# Tuning an antibody Fv against decapod survivin

The target was survivin from Decapoda: MTDKNIFEMSAYEKRLKSFKKWPFSSDTGMSKEKMAAAGFYFTGSKKEPDLAKCFVCLKELDGWEEDDDPWDEHKKHAPYCQFIQLNKSEDTMTFQDMYDLEMHRQCNMITKILKKKLEEFKKQAEATREVLQSLV

The starting antibody Fv was: VH: EVKLVESGGGLVKPGGSLKLSCAASGFDFILYKMSWVRQSPEKRLEWVAEVHPVLGITYYPDTVTGRFTISRDNAKNILYLEMSSLRSEDTAMYYCTRPGDGEEPDNALDYWGQGTLVTVSA VL: DILLTQSPASLSASVGETVTITCRASENINIYLAWYQQKQGKSPQLLVYNANKLAEGVPSRFSGSGSDTQFSLKINTLQPEDFGTYYCQHYTLNPWTFGGGTKLEIK

Folding the sequences together gives this model.
């Protein structure tokens, strides 16, 4: 179960284009260009109009303010993010840098799926245990 | 609960090699990054290796790059540190540590083993 | 690399006193600083993370503060079990580094 849009979001231009109804103007520190440069793509809706997600660490953030800096907010809320750790603009990335980011992205996705599957397994195992105990 | 138990320390000559192990229990090992932190005789702490849950992703500071190899066996819940080309400055207590999962306690090192002593001397 | 400078390197205090230990970062690390306590002959234990959040089970007499480049750990009403060495550590850009430690001794 993979999100096909997240593969596309490894490209800056695709992340930038995702910000269709972004509520902050380009004159602010919260421009869609700065959001995309900080690794975010738009996942918002009418109910959550400023929801954005990092293509690498998968962290979702909302509640942005005009005086925020997308890079600093990303670093504040997800210091473990490998895009933040690399600390390079995308136009200066080597092929090795891009390969390493993709490996981290895949690891993050696999770990998230494993966590969900383990939680489901533990929940089912507990329910089975309760049924078996009720037969005593 | 969470338990980390290191082993494999000992005395080794300069240029030698040693492999440390850490047996992990009480948590879903495959969901966590794991790290090694060492403490010198002068009591300085240094983060020396990190391995991610899957795909063999690792990090090393420059002080040990090319000499140390961290790895994990997710089936057995064991973390390893292979050390080669050992120098006297590698003498330290080596701790197995578990960083947080990025939520609580963020990426701080929330569990530490008892440590295993590595001494490098002629 | 980001350098963390702790001060003082050591201090002596009596049970019941309040002490403050500081940690200064060479670069802006926002809130990404942890404090560890190491008692004699033991491994370090997490006290504080993200500058001011107490780890589970840590007494409320401990408190962290600061951001960016200046951080403090305050210990109110020292208890006998609080003597030992305290380390700060950042987890922003690799490599993650530790401060040099502050040894808290009984007066």

Residues are numbered sequentially along the heavy chain (HC), light chain (LC) and target. Every structure and binding effect described here was computed rather than measured.

The HC lay along a target helix, covering a largely nonpolar face from Met103 to Leu118 and forming salt bridges with Lys115 and Lys122. The LC met a more polar patch around target Lys76, Pro79 and Gln85.

## HC Asp28 to Tyr, LC Asn94 to Asp

HC Asp28 lay against target Leu118 and paired with Lys122, while the backbone of LC Asn94 hydrogen-bonded to target Gln85. These swaps were predicted to strongly disfavor binding. No reliable pose emerged, so the lost salt bridge, the bulky ring and the new LC charge all remained possible causes.

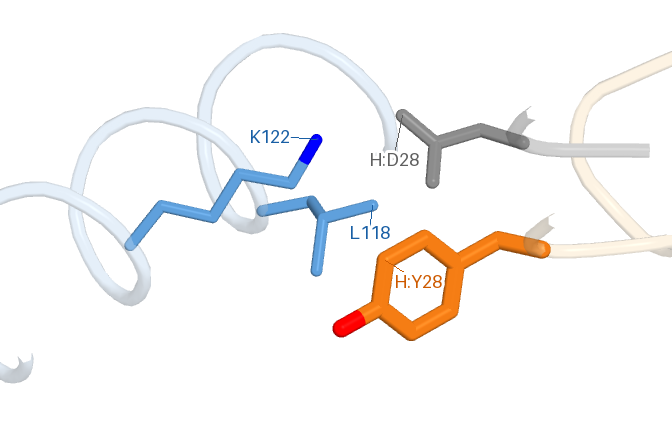
HC Asp28 to Tyr near target Leu118 and Lys122, with the old side chain gray, the new one orange and target residues blue. Throughout, dashed lines are the polar contacts of just the one model drawn; the text follows the consensus of the predictions, so the two can differ.

## HC Leu31 to Asp, HC Gly102 to Ala

HC Leu31 nestled against target Leu114, Lys115 and Leu118, whereas HC Gly102 only grazed target Tyr80. The change seemed to hurt badly in the prediction, leaving the binder's position uncertain. Burying a carboxylate among leucines would be costly, although the alanine may also have contributed.

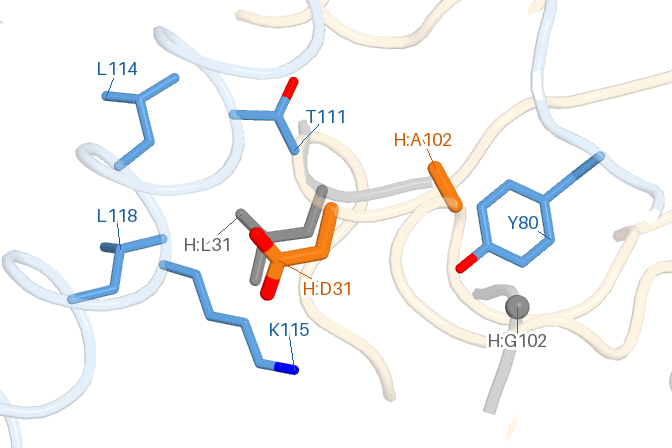
HC Leu31 to Asp and Gly102 to Ala, overlaid on the earlier pose, with target Tyr80, Leu114, Lys115 and Leu118.

## HC His52 to Tyr, HC Leu109 to Lys

HC His52 rested on target His104, and HC Leu109 had no lasting target contact. Following these swaps, the binder was expected to bind more tightly, and the mutant became the running best.

Tyr52 still met His104, and Lys109 made no consistent contact. HC Val54 gained target Thr111 and HC Glu103 gained Tyr80, while some packing on Met103 and Cys107 disappeared. The larger ring may have reseated the loop, but neither swap was tested alone.

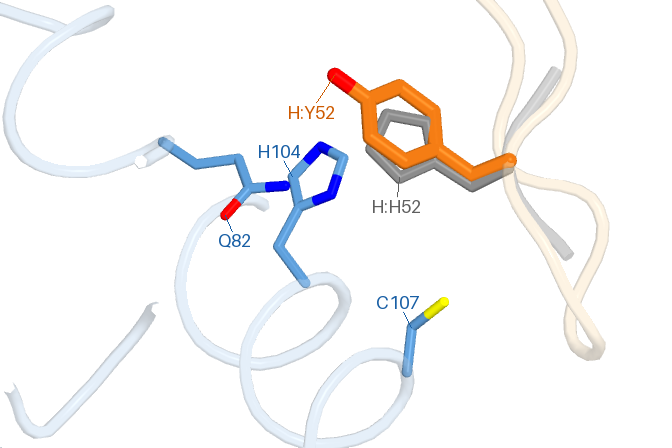
HC His52 to Tyr beside target Gln82, His104 and Cys107.

## LC Tyr32 to Glu, LC Asn94 to Asp

LC Tyr32 touched target Lys76 and Pro79 and hydrogen-bonded to the Lys76 backbone. LC Asn94 had bonded to target Gln85 through its own backbone. The pair was predicted to weigh heavily against binding and gave no dependable pose. Asp94 had now appeared in both mutants of this kind involving the LC, making it suspect, though Glu32 could also have been responsible.

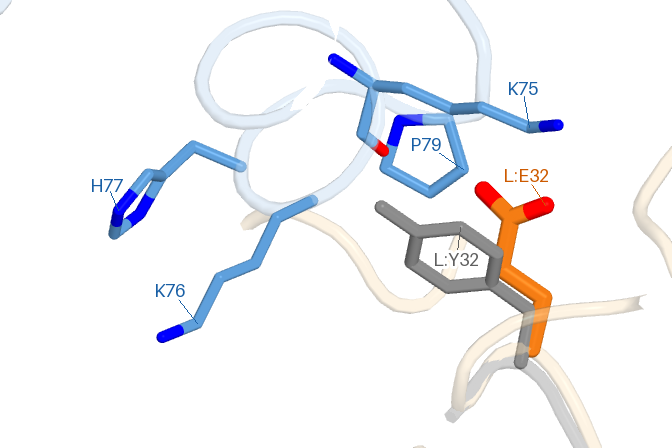
LC Tyr32 to Glu, overlaid on the earlier pose, near target Lys75, Lys76 and Pro79.

## LC Tyr32 to Gln

LC Tyr32, still against target Lys76 and Pro79, was next replaced alone. The change seemed to do essentially nothing to predicted binding, and the running best stood. Gln32 kept the backbone hydrogen bond and the Pro79 contact, while LC Asn30 took over packing on Lys76. A ring was apparently dispensable here.

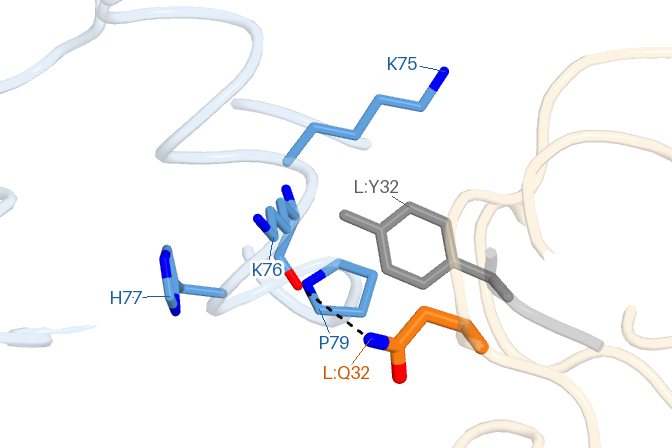
LC Tyr32 to Gln near target Lys76 and Pro79.

## HC Tyr52 to Glu

HC Tyr52 leaned on target His104. Following this swap, the binder was expected to bind less tightly. Glu52 formed hydrogen bonds to target Gln82 and His104, but these probably could not repay the loss of ring packing and the cost of stripping water from a charge.

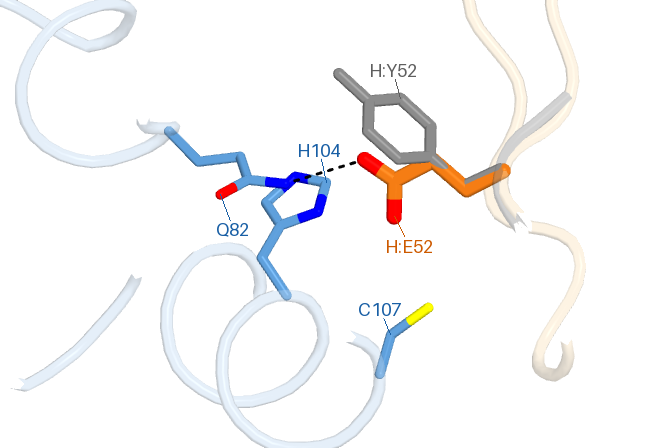
HC Tyr52 to Glu beside target Gln82 and His104.

## HC Leu31 to Glu, LC Leu93 to Val

HC Leu31 sat among target Leu114, Lys115 and Leu118, and LC Leu93 had started out against target Gln85. The swaps were predicted to disfavor binding sharply, and no trustworthy pose was found. As with aspartate, an acid plausibly suited the leucine patch poorly despite the nearby lysine, though Val93 could not be excluded as a cause.

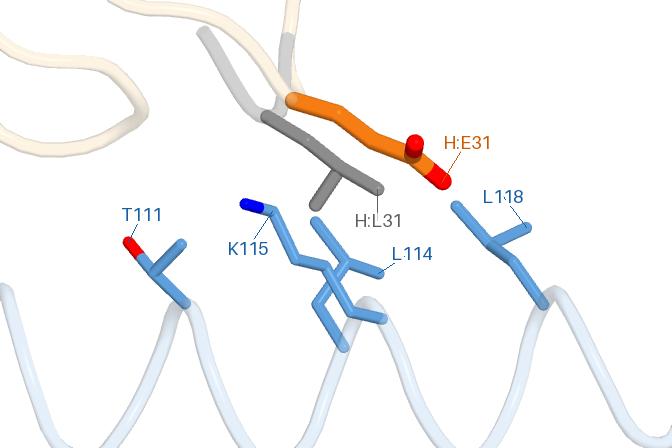
HC Leu31 to Glu near target Leu114, Lys115 and Leu118.

## HC Tyr52 to Phe, HC Ile57 to Val

HC Tyr52 contacted target His104, and HC Ile57 spanned Met103 and His104. The change seemed to hurt modelled binding. Both new residues kept His104, but Val57 no longer reached Met103. HC Leu31 also lost target Leu118, and HC Val54 lost Ile110. Removing a hydroxyl and a methyl together may have loosened the fit along the helix.

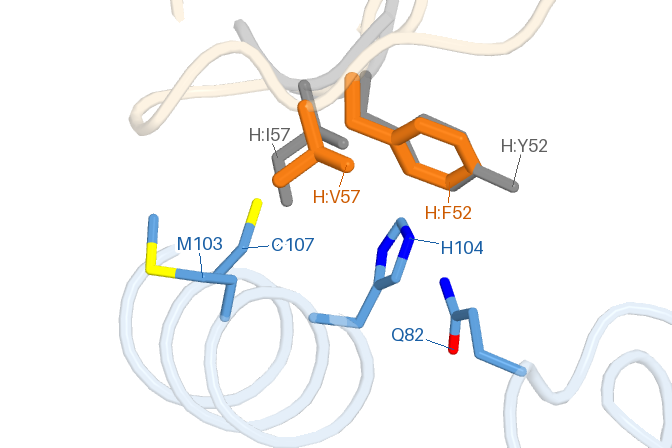
HC Tyr52 to Phe and Ile57 to Val near target Met103 and His104.

## LC Tyr32 to Trp

LC Tyr32 covered target Pro79 and Lys76, bonding to the latter's backbone. Following this swap, the binder was expected to bind about as tightly as the running best, which was retained. Trp32 reproduced those contacts, suggesting that the site had room for a larger ring but offered it nothing extra.

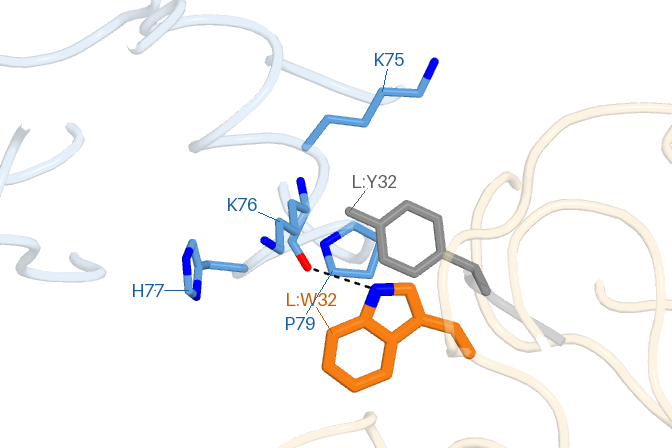
LC Tyr32 to Trp near target Lys76 and Pro79.

## HC Leu31 to Arg, HC Asp101 to Glu

HC Leu31 occupied the target's Leu114 and Leu118 patch, and HC Asp101 now lay against target Tyr80. These swaps were predicted to strongly disfavor binding, with no convincing pose. Charges of either sign at HC 31 had now accompanied large losses, implying a need for a nonpolar side chain, though each had come with a second swap.

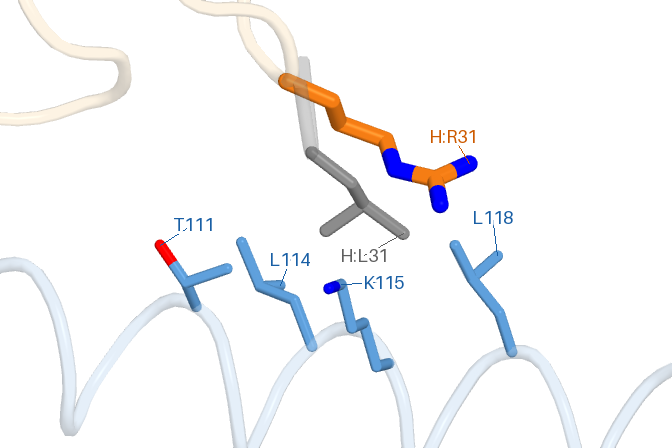
HC Leu31 to Arg near target Leu114, Lys115 and Leu118.

## LC Pro95 to Ser

LC Pro95, in the third LC binding loop, had no persistent target contact. The change seemed to help predicted binding, and this mutant became the running best.

Ser95 also stayed clear of the target, but the interface shifted. LC Tyr32 left target Lys76 and bonded to the Pro79 backbone, LC Asn30 bonded to Lys75, and HC Pro53 met Cys107. HC Glu103 lost a salt bridge to target Lys59. Removing proline's backbone constraint may have let the loop settle differently.

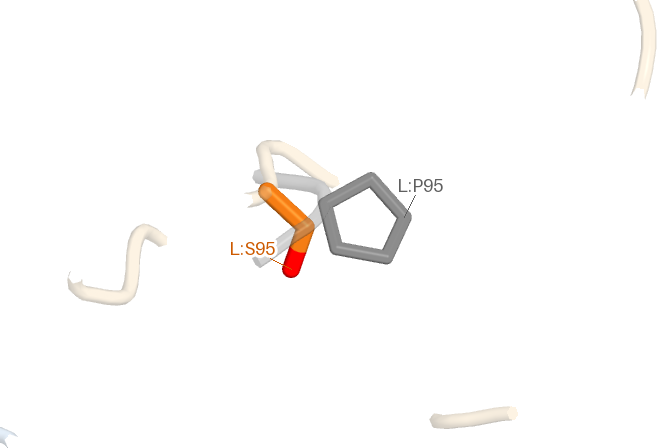
LC Pro95 to Ser, with the old binder overlaid on the new pose and no target residue close enough to draw.

## HC Tyr52 to Ala, LC Asn30 to Met, LC Tyr32 to Lys

HC Tyr52 rested on target His104, LC Asn30 bonded to Lys75, and LC Tyr32 touched Pro79 and Gln85. Following these swaps, the binder was expected to bind far less tightly.

Ala52 merely brushed target Cys107, and HC Ile57 also lost His104. Met30 touched target Lys75, Ile84 and Asn87 without a hydrogen bond, while Lys32 kept only Gln85. New contacts elsewhere, including LC bonds to target Asp100 and His104, apparently could not compensate. The missing HC ring was a plausible culprit, but was not isolated.

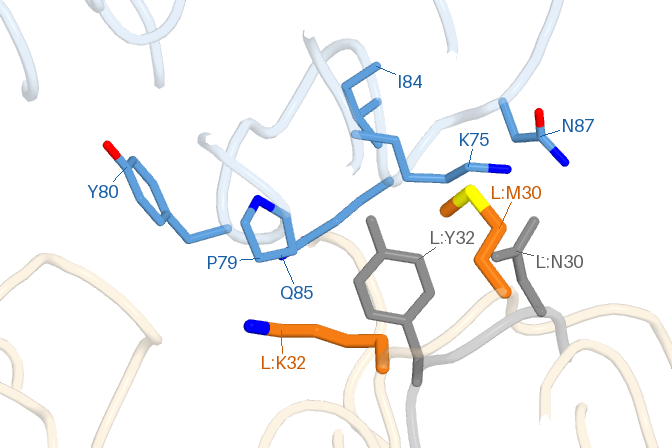
LC Asn30 to Met and Tyr32 to Lys among target Lys75, Pro79, Ile84, Gln85 and Asn87.

## HC Asp28 to Ala, HC Ile30 to Tyr, LC Asn30 to Asp

HC Asp28 engaged target Leu118 and Lys122, HC Ile30 touched Leu114, and LC Asn30 bonded to Lys75. Together the swaps had a neutral influence on predicted binding and were not kept. Ala28 and Tyr30 only skimmed the helix, but LC Asp30 formed a salt bridge with Lys75. Gains and losses may have cancelled, and the Lys122 bridge appeared not to be essential.

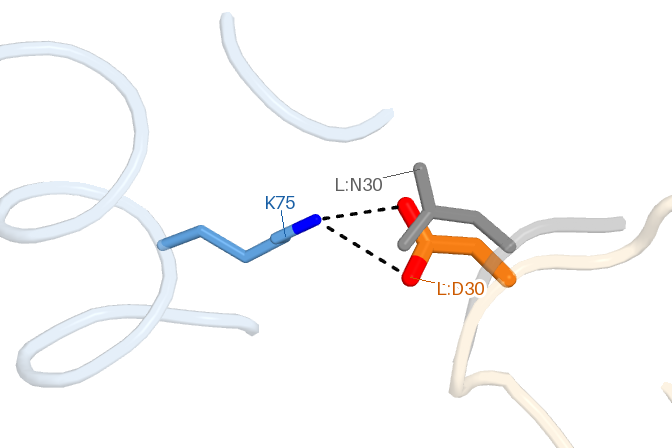
LC Asn30 to Asp beside target Lys75.

## LC Asn30 to Ser, LC Tyr32 to Phe, LC Leu93 to Val

LC Asn30 bonded to target Lys75, LC Tyr32 met Pro79 and Gln85, and LC Leu93 now touched Gln82 and His104. The change seemed to help computed binding, giving a new running best.

Ser30 kept the Lys75 bond. Phe32 gave up tyrosine's hydrogen bond but spread across target Lys75, Pro79, Ile84 and Gln85. Val93 added target Leu86 and bonded through its backbone to Gln85. HC Glu103 regained target Lys59, while HC Asp106 lost its bridge to Lys115. Slightly smaller side chains may have let the LC nestle closer, though none earned the credit alone.

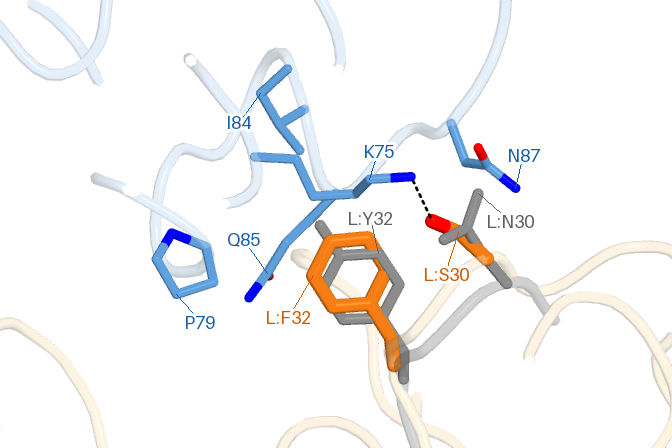
LC Asn30 to Ser and Tyr32 to Phe among target Lys75, Pro79, Ile84 and Gln85.

## The best design

The overall best, predicted to bind far better than the start, was: VH: EVKLVESGGGLVKPGGSLKLSCAASGFDFILYKMSWVRQSPEKRLEWVAEVYPVLGITYYPDTVTGRFTISRDNAKNILYLEMSSLRSEDTAMYYCTRPGDGEEPDNAKDYWGQGTLVTVSA VL: DILLTQSPASLSASVGETVTITCRASENISIFLAWYQQKQGKSPQLLVYNANKLAEGVPSRFSGSGSDTQFSLKINTLQPEDFGTYYCQHYTVNSWTFGGGTKLEIK

It carried HC Tyr52 and Lys109 with LC Ser30, Phe32, Val93 and Ser95.

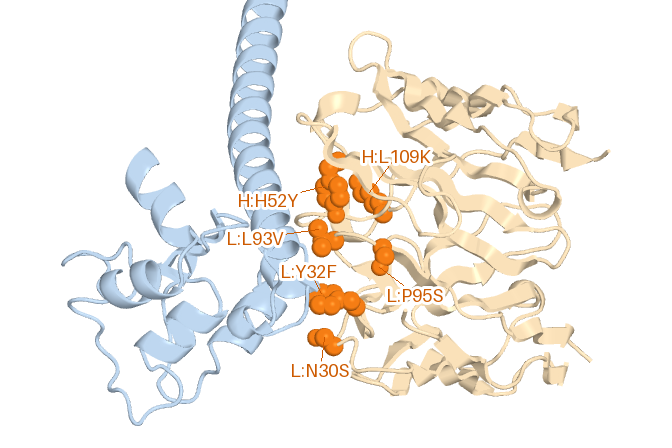
The final complex, with the target pale blue, the binder pale orange and side chains differing from the start as orange spheres.

## What the target wanted

The predictions favored nonpolar coverage of the target helix: HC Leu31 against Leu114 and Leu118, HC Val54, Leu55 and Ile57 along Met103 to Thr111, and tyrosine at HC 52 against His104. On the LC, they favored a small hydrogen-bonding residue at 30 for target Lys75, an uncharged residue at 32 over Pro79, valine at 93 near Leu86, and serine in place of proline at 95.

They argued against glutamate at HC 52 and, less certainly because the swaps came in groups, against charge at HC 31, LC 32 or LC 94 and trimming HC 52 or 57. New hydrogen bonds alone did not ensure better predicted binding when packing was lost.